The starting design was a 63-residue minibinder, largely helical, and it had no reliably predicted position on its target, a bacterial acetyltransferase. All structures and outcomes here come from a prediction model rather than from measurement, so real binding may differ.

Target sequence: MQLKNPVMKKTEKQKMLAGELYLADDPELVEDSKRASRLLGTYNSTTIEQQEQRQEILRELFGKIGKKATIVPPFHCDYGDNIYAGNKLYINYGCVILDCNIVHIGDNVLCGPCVQIYTAYHPTEPEIRLTGQELASPIKIGDNVWIGGNVVICPGVTIGNNTTIGAGSVVTKDIPENAIAAGNPCRIIRHLS

Starting binder: MEIDDLYKGPFSKEEAKGYLLMSGFKEARRETGETFEEFKKRILKEDPEAESILKKYLPEYYE

Backbone model:
């Protein structure tokens, strides 16, 4: 599907998803953020007995979420629409996904508490950062990944299938499939094959 | 904006199209109340080959 007009400038949302400098205070992005904030407010006020309501909110919030998902409140994300998750996702409490670009999560992914997934970042050049502009790079997490508690996944990272990320790690670079990795910065400890 | 430019990254062209179609339908439903059949008809008019991607990424609407 192609979203272009004959004489066209990219919207700020298009820039955001393209990984280009964008302004988050753009009215479209602000409205998208308000939608997510309202859904999350309701979600995070639910109790464990309200499982049907939780599932309904997750289906509306996420771009895609598969069957048998468990997300323990509190949970926070920027938009929700940019998160695409498979079946049997388990996210423990206190997790944050800054989905200013696409976050793909495969099937059977386990996230420990307080996992932070950051697509968004600010320019390191102070003059550019003072413009209010931001950047975002997509994140891809494969199938059967276990992410330990307090892990930070940085912008643009791919984590391959069947990989384990040790608690407290900061993942600044891609981690291949079938690995056990940990640390800050995160490094491969061993391969599972 | 070209789809290839929008999603240059770790995703294949098919994955990028899938995400755009899923996001597009959710947005269309929210904005206009468009049904999936109306959305599909509109998409297939512009790209008849998109049906396989719709089936893969929005399978719940084909069952």
């Amino acid at each position: 599907m192609q979203l272009k007009n004959p004489v066209m400038k990219k919207t700020e949302k298009q820039k955001m998803l393209a990984g280009e400098l964008y302004l988050a205070d753009d009215p479209e992005l602000v409205e998208d953020s308000k939608r997510a904030s309202r859904l999350l407010g309701t979600y995070n006020s639910t109790t464990i007995e309200q499982q049907e309501q939780r599932q309904e909110i997750l289906r509306e919030l996420f771009g895609k979420i598969g069957k048998k998902a468990t997300i323990v409140p509190p949970f926070h994300c920027d938009y929700g629409d940019n998160i695409y998750a498979g079946n049997k996702l388990y996210i423990n409490y206190g997790c944050v996904i800054l989905d200013c670009n696409i976050v793909h999560i495969g099937d059977n992914v386990l996230c420990g508490p307080c996992v932070q997934i950051y697509t968004a970042y600010h320019p390191t050049e102070p003059e550019i950062r003072l413009t209010g502009q931001e950047l975002a790079s997509p994140i891809k997490i494969g199938d059967n990944v276990w992410i330990g508690g307090n892990v930070v996944i940085c912008p643009g990272v791919t984590i391959g299938n069947n990989t384990t990320i040790g608690a407290g790690s900061v993942v600044t670079k891609d981690i291949p499939e079938n690995a056990i990795a940990a640390g800050n910065p995160c490094r491969i400890i061993r391969h599972l094959s | 904006m070209e789809i290839d430019d929008l999603y240059k990254g770790p995703f294949s062209k098919e994955e990028a199209k899938g995400y755009l179609l899923m996001s597009g339908f959710k947005e269309a439903r929210r904005e206009t109340g468009e049904t999936f059949e109306e959305f599909k008809k509109r998409i297939l008019k512009e790209d008849p080959e998109a049906e396989s991607i719709l089936k893969k990424y929005l399978p719940e609407y084909y069952e």

## Round 1: positions 2, 26 and 29

Leucine in place of Glu2, histidine in place of Lys26 and lysine in place of Arg29 together ranked worse than the starting design. The first edit lay in the binder's N-terminal loop and the others in helix 1. Neither design docked convincingly, so contacts could not explain the drop.

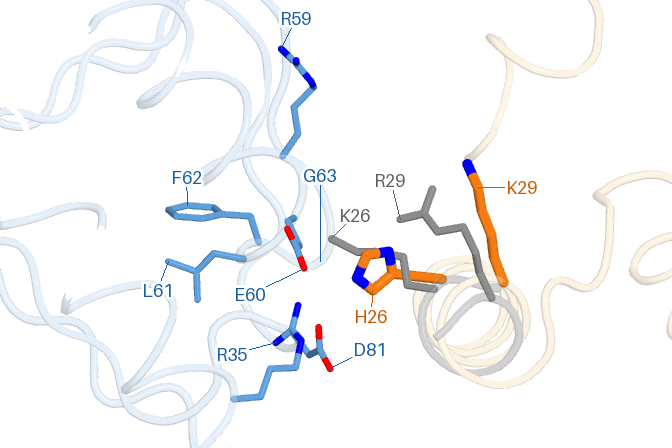
Histidine at 26 and lysine at 29 with target Arg35, Glu60 and Asp81; old side chains are gray, new ones orange and target residues blue. The close-ups each come from a single predicted structure, whose polar contacts are dashed; the text counts only contacts that most of the models share.

## Round 2: positions 19 and 20

Phenylalanine in place of Tyr19 and aspartate in place of Leu20, both in helix 1, were predicted to be neutral as a pair. Losing a hydroxyl and adding a negative charge left the binder's placement uncertain, and the starting design remained the incumbent.

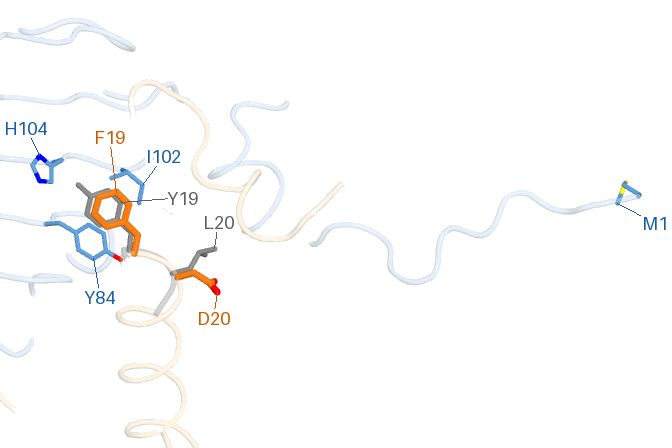
Phenylalanine at 19 and aspartate at 20 with target Tyr84, Ile102 and His104.

## Round 3: position 22

With asparagine in place of Met22, predicted affinity rose, and this became the incumbent. The binder now had a well-defined pose, in which Asn22, on helix 1, hydrogen-bonded to the backbone of target Gly63 and lay against target Tyr84. A short amide can pair with exposed backbone as methionine cannot, which probably helped locate the helix.

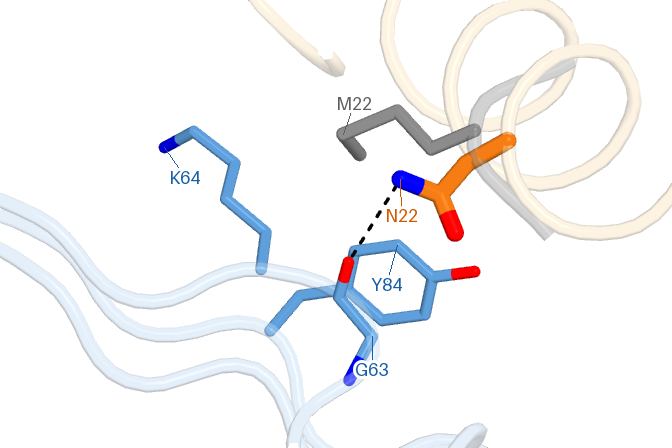
Asparagine at 22 with target Gly63, Lys64 and Tyr84.

## Round 4: position 10

Tyrosine in place of Pro10 was predicted to be deleterious. In the N-terminal loop, the proline had rested on target Pro138 and Lys140, its backbone accepting a hydrogen bond from the lysine. The variant could no longer be placed with confidence, leaving the cause unclear, and was dropped.

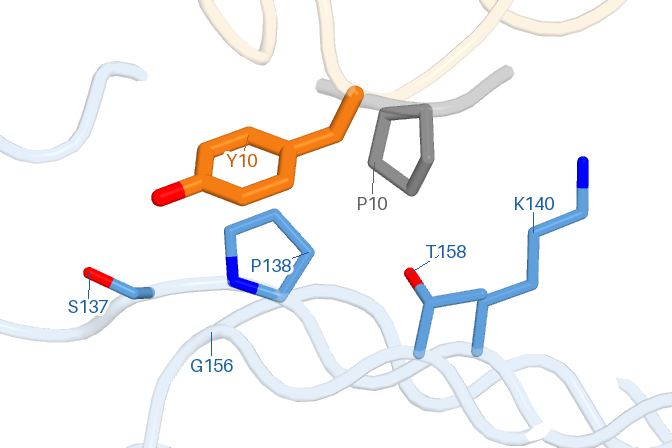
Tyrosine at 10 with target Pro138, Lys140 and Gly156.

## Round 5: position 56

Arginine in place of Lys56 left the modelled interaction essentially unchanged. Either side chain, on helix 3, only grazed target Lys64, so exchanging one positive residue for another had little to act on. The incumbent stayed.

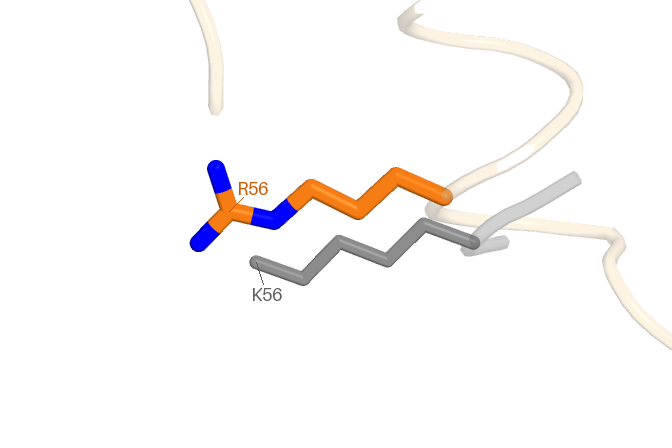
Arginine at 56, with no target residue near enough to be drawn.

## Round 6: positions 5 and 11

Isoleucine in place of Asp5 and valine in place of Phe11 made predicted affinity fall sharply. Within the N-terminal loop, Asp5 had merely brushed target Lys10 and Ala18, whereas Phe11 had nestled among target Ile102, His104, Pro138 and Lys140. The variant lost its defined pose and was discarded. Removing the ring was the likelier cause, although this pair could not establish that.

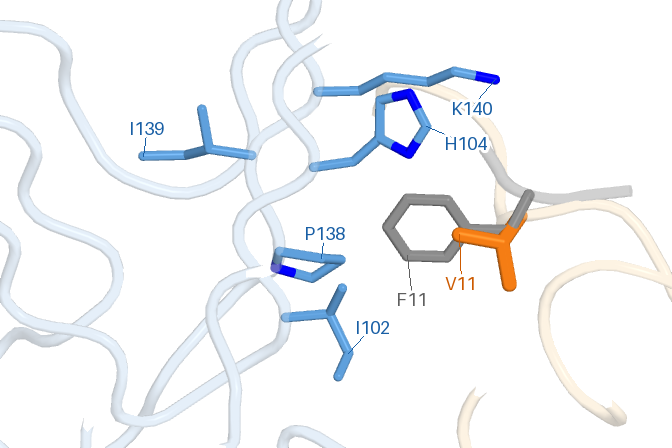
Valine at 11, laid onto the earlier design's pose, with target Ile102, His104, Pro138 and Lys140.

## Round 7: position 18

Phenylalanine in place of Gly18 was favored by the calculation and carried forward. The helix 1 glycine had made no lasting contact, but the new ring lay against target Lys64 and Tyr84, plausibly filling empty space.

Nearby, binder Asn22 gained a hydrogen bond to target Tyr84, and binder Lys26 gained one to the backbone of target Glu60 while losing that to Gly63. Binder Tyr57 came off target Tyr84.

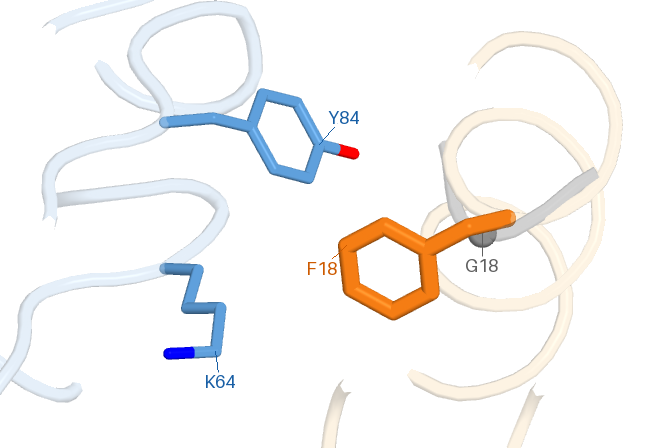
Phenylalanine at 18 with target Lys64 and Tyr84.

## Round 8: positions 19 and 26

The modelled interaction got stronger with phenylalanine in place of Tyr19 and arginine in place of Lys26, and both helix 1 edits were kept. Phe19 gave up the tyrosine's hydrogen bond to target His104 but packed against that residue, as well as Tyr84 and Ile102, and its backbone hydrogen-bonded to Tyr84.

Arg26 retained the lysine's hydrogen bonds to the backbone of target Glu60 and Phe62 and added a salt bridge to Asp81, despite approaching the positive Arg35. Arginine's broad guanidinium group suits such a cluster of oxygens. Binder Arg30 lost its salt bridge to target Glu60. Phe19 had been part of a neutral pair in round 2, but that design lacked a clear pose, so the credit remained shared.

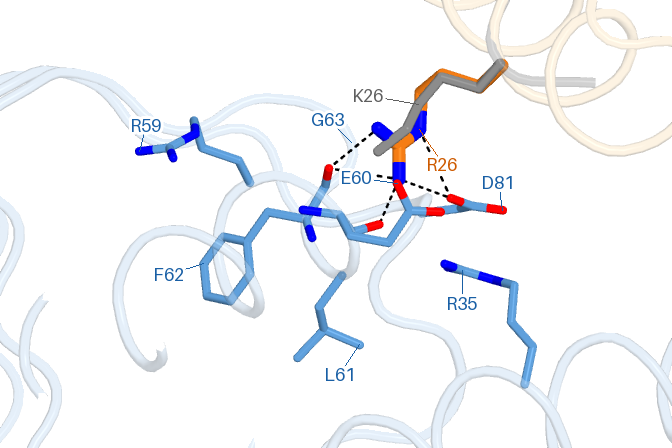
Arginine at 26 with target Arg35, Glu60, Phe62 and Asp81.

## Round 9: position 29

Histidine in place of Arg29 ranked about level with the incumbent and was not adopted. The helix 1 arginine had formed a salt bridge with target Glu60, while the shorter, mostly uncharged histidine made no persistent contact. That bridge apparently contributed little, as is common for exposed charge pairs.

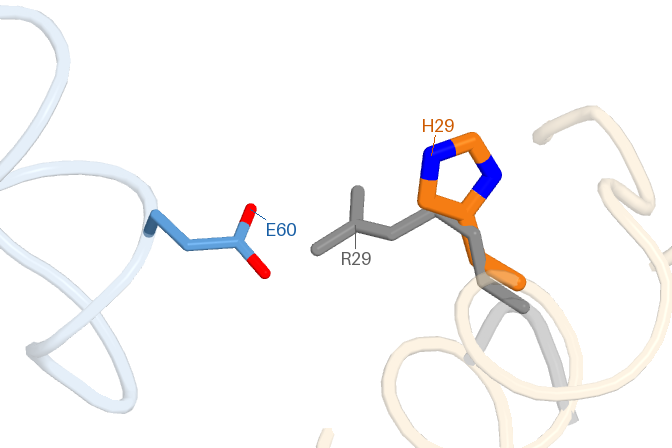
Histidine at 29 with target Glu60.

## Round 10: position 19

Aspartate in place of Phe19 was strongly disfavored by the calculation, and the incumbent stood. The aspartate still touched target Tyr84 and His104, even adding a hydrogen bond to the histidine, but no longer reached Ile102. Binder Glu15 settled against target His104, and binder Asn22 lost its hydrogen bond to target Tyr84. A small charged group was probably a poor substitute for a ring covering this partly nonpolar patch.

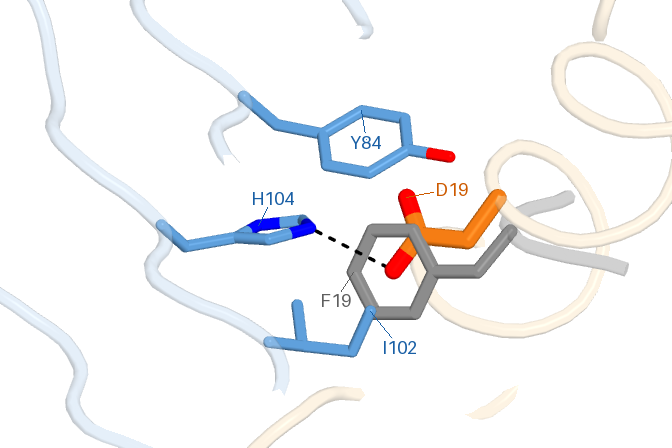
Aspartate at 19 with target Tyr84, Ile102 and His104.

## Round 11: positions 22 and 27

Aspartate in place of Asn22 and methionine in place of Glu27 ranked far worse, and neither was kept. On helix 1, Asn22 had hydrogen-bonded to target Tyr84 and the Gly63 backbone, while Glu27 had paired with target Lys13, close to the like-charged Glu28. The variant had no dependable pose. Aspartate lacks asparagine's hydrogen-bond donor and methionine cannot form a salt bridge, so either edit could have been responsible.

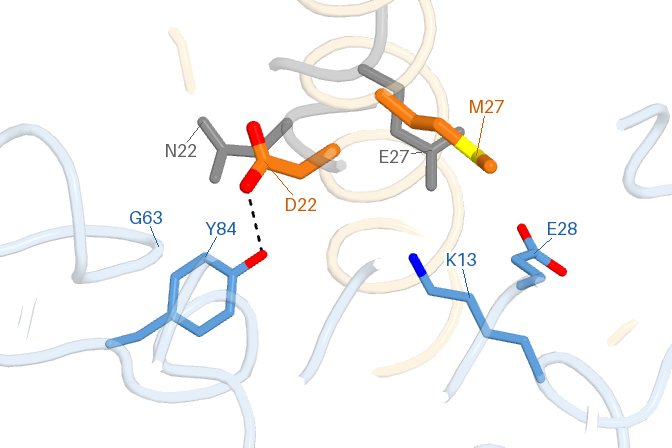
Aspartate at 22 and methionine at 27 with target Lys13, Glu28, Gly63 and Tyr84.

## Round 12: position 58

Predicted affinity fell with histidine in place of Leu58, so the leucine stayed. Sitting in the loop after helix 3, it had made glancing contact with target Lys64, which the histidine did not maintain. So small a change at the interface hardly explained the result.

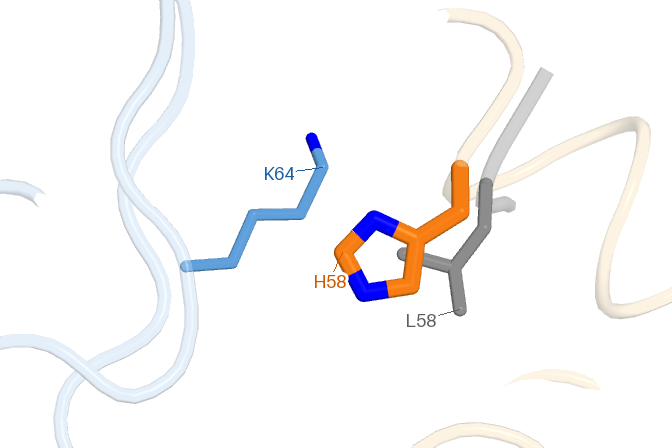
Histidine at 58 with target Lys64.

## Round 13: positions 6, 7 and 10

Tyrosine in place of Leu6, phenylalanine in place of Tyr7 and phenylalanine in place of Pro10 were together predicted to be beneficial, giving a new incumbent. Along the N-terminal loop, Tyr6 kept the leucine's contact with target Leu17 but not Gln14. Phe7 preserved the packing on target Leu17 and Ile102 and the main-chain hydrogen bond with Leu17. Phe10 covered target Pro138 and Lys140 as proline had, extended to Gly156, and made a backbone hydrogen bond to Lys140.

Binder Lys8 also gained contact with target Gly19 and a hydrogen bond to Ser137, while binder Glu15 lost its salt bridge to target Lys140. The loop may have fitted better overall, but no edit was isolated. Tyrosine alone at 10 had been disfavored, so ring size was not a sufficient explanation.

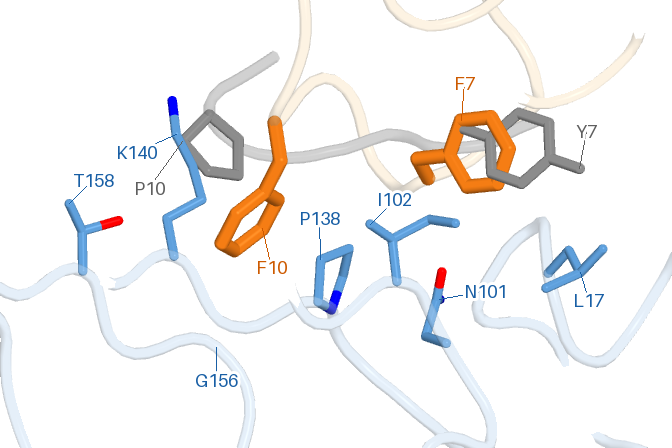
Phenylalanines at 7 and 10 with target Leu17, Ile102, Pro138, Lys140 and Gly156.

## Round 14: position 11

With isoleucine in place of Phe11, the modelled interaction got much weaker, and the edit was rejected. The loop lost the ring that had sat among target Ile102, His104, Pro138 and Lys140, and the pose became uncertain, as with valine in round 6. Being hydrophobic was not enough; the site probably needed the reach and flat face that both branched side chains lack.

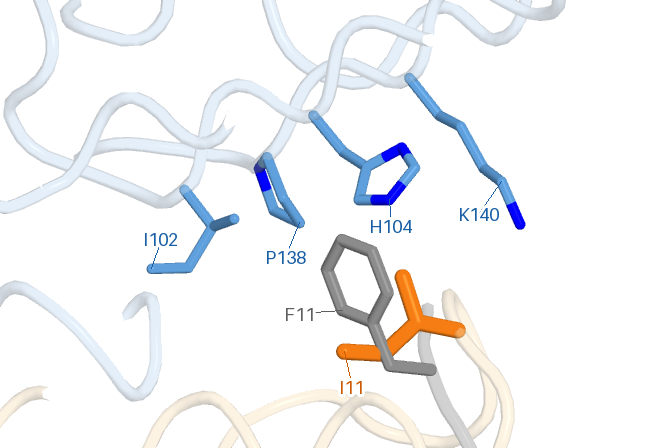
Isoleucine at 11 with target Ile102, His104, Pro138 and Lys140.

## Round 15: position 7

Tryptophan in place of Phe7 was predicted to be neutral, leaving the incumbent unchanged. The larger loop residue hydrogen-bonded to target Asn101 and the Leu17 backbone and packed on Ile102 and Pro138, but gave up the packing and main-chain pairing with Leu17. Binder Phe10 reached target Ile139, while binder Lys8 lost its hold on target Gly19 and Ser137. Gains and losses seemed to cancel.

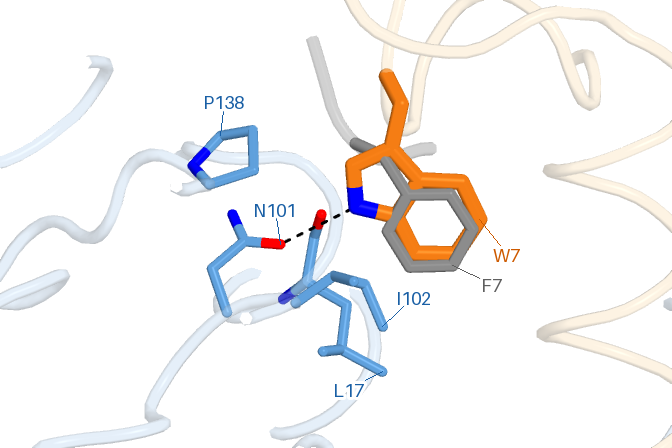
Tryptophan at 7 with target Leu17, Asn101, Ile102 and Pro138.

## Round 16: positions 3 and 58

Valine in place of Ile3 and arginine in place of Leu58 ranked better, and both loop edits were kept. Position 3 made no sustained target contact either way. Arg58 lay along target Lys64 and hydrogen-bonded to the Gly63 backbone, which neither leucine nor histidine had done. Its long reach was the likelier source of the gain, though it was never tried alone.

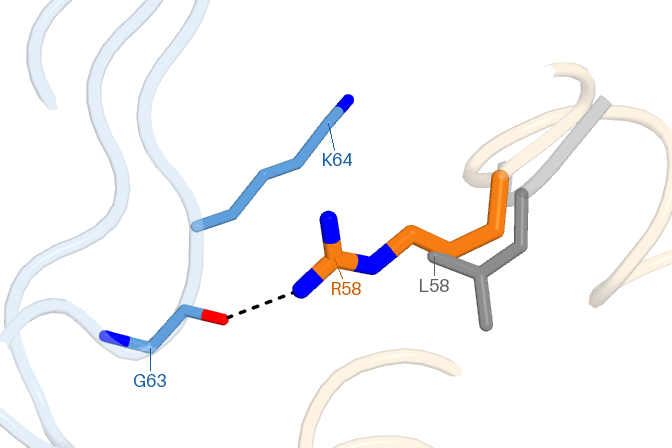
Arginine at 58 with target Gly63 and Lys64.

## What the predictions favor

The round 16 design was the best overall, ranking far better than the start with a confidently predicted interface. It carried Val3, Tyr6, Phe7, Phe10, Phe18, Phe19, Asn22, Arg26 and Arg58 as its edits.

Final binder: MEVDDYFKGFFSKEEAKFFLLNSGFREARRETGETFEEFKKRILKEDPEAESILKKYRPEYYE

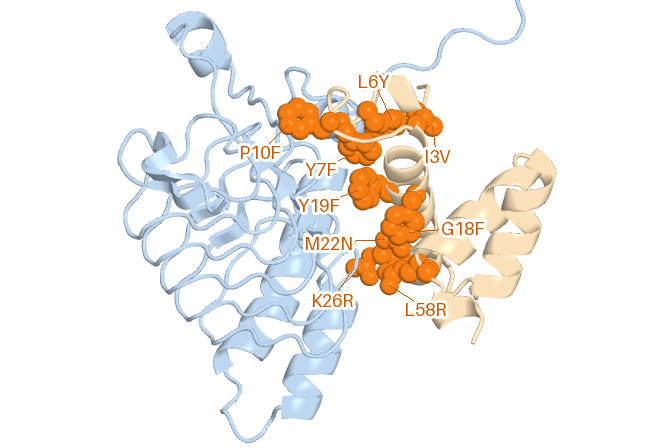
The final complex, with the target pale blue, the binder pale orange and side chains that differ from the start as orange spheres.

The predictions favored aromatic cover for the target surface running from Tyr84 across Ile102 and His104 to Pro138. Binder Phe11 and Phe19 had the clearest support, and Phe18 added useful packing on target Lys64 and Tyr84. Binder Tyr6, Phe7 and Phe10 extended the cover toward target Leu17 and Gly156, though they were favored only as a group.

Around the exposed backbone of target Glu60 to Gly63, the calculation preferred hydrogen-bond donors: asparagine at binder position 22 and, each alongside another edit, arginine at 26 and 58, with Arg26 also reaching target Asp81. Binder positions 29 and 56 tolerated the replacements tried, and tryptophan at 7 offered no predicted gain.

The edits to avoid, by these predictions, were a smaller branched side chain at 11, aspartate at 19, tyrosine at 10, histidine at 58, and aspartate at 22 combined with methionine at 27.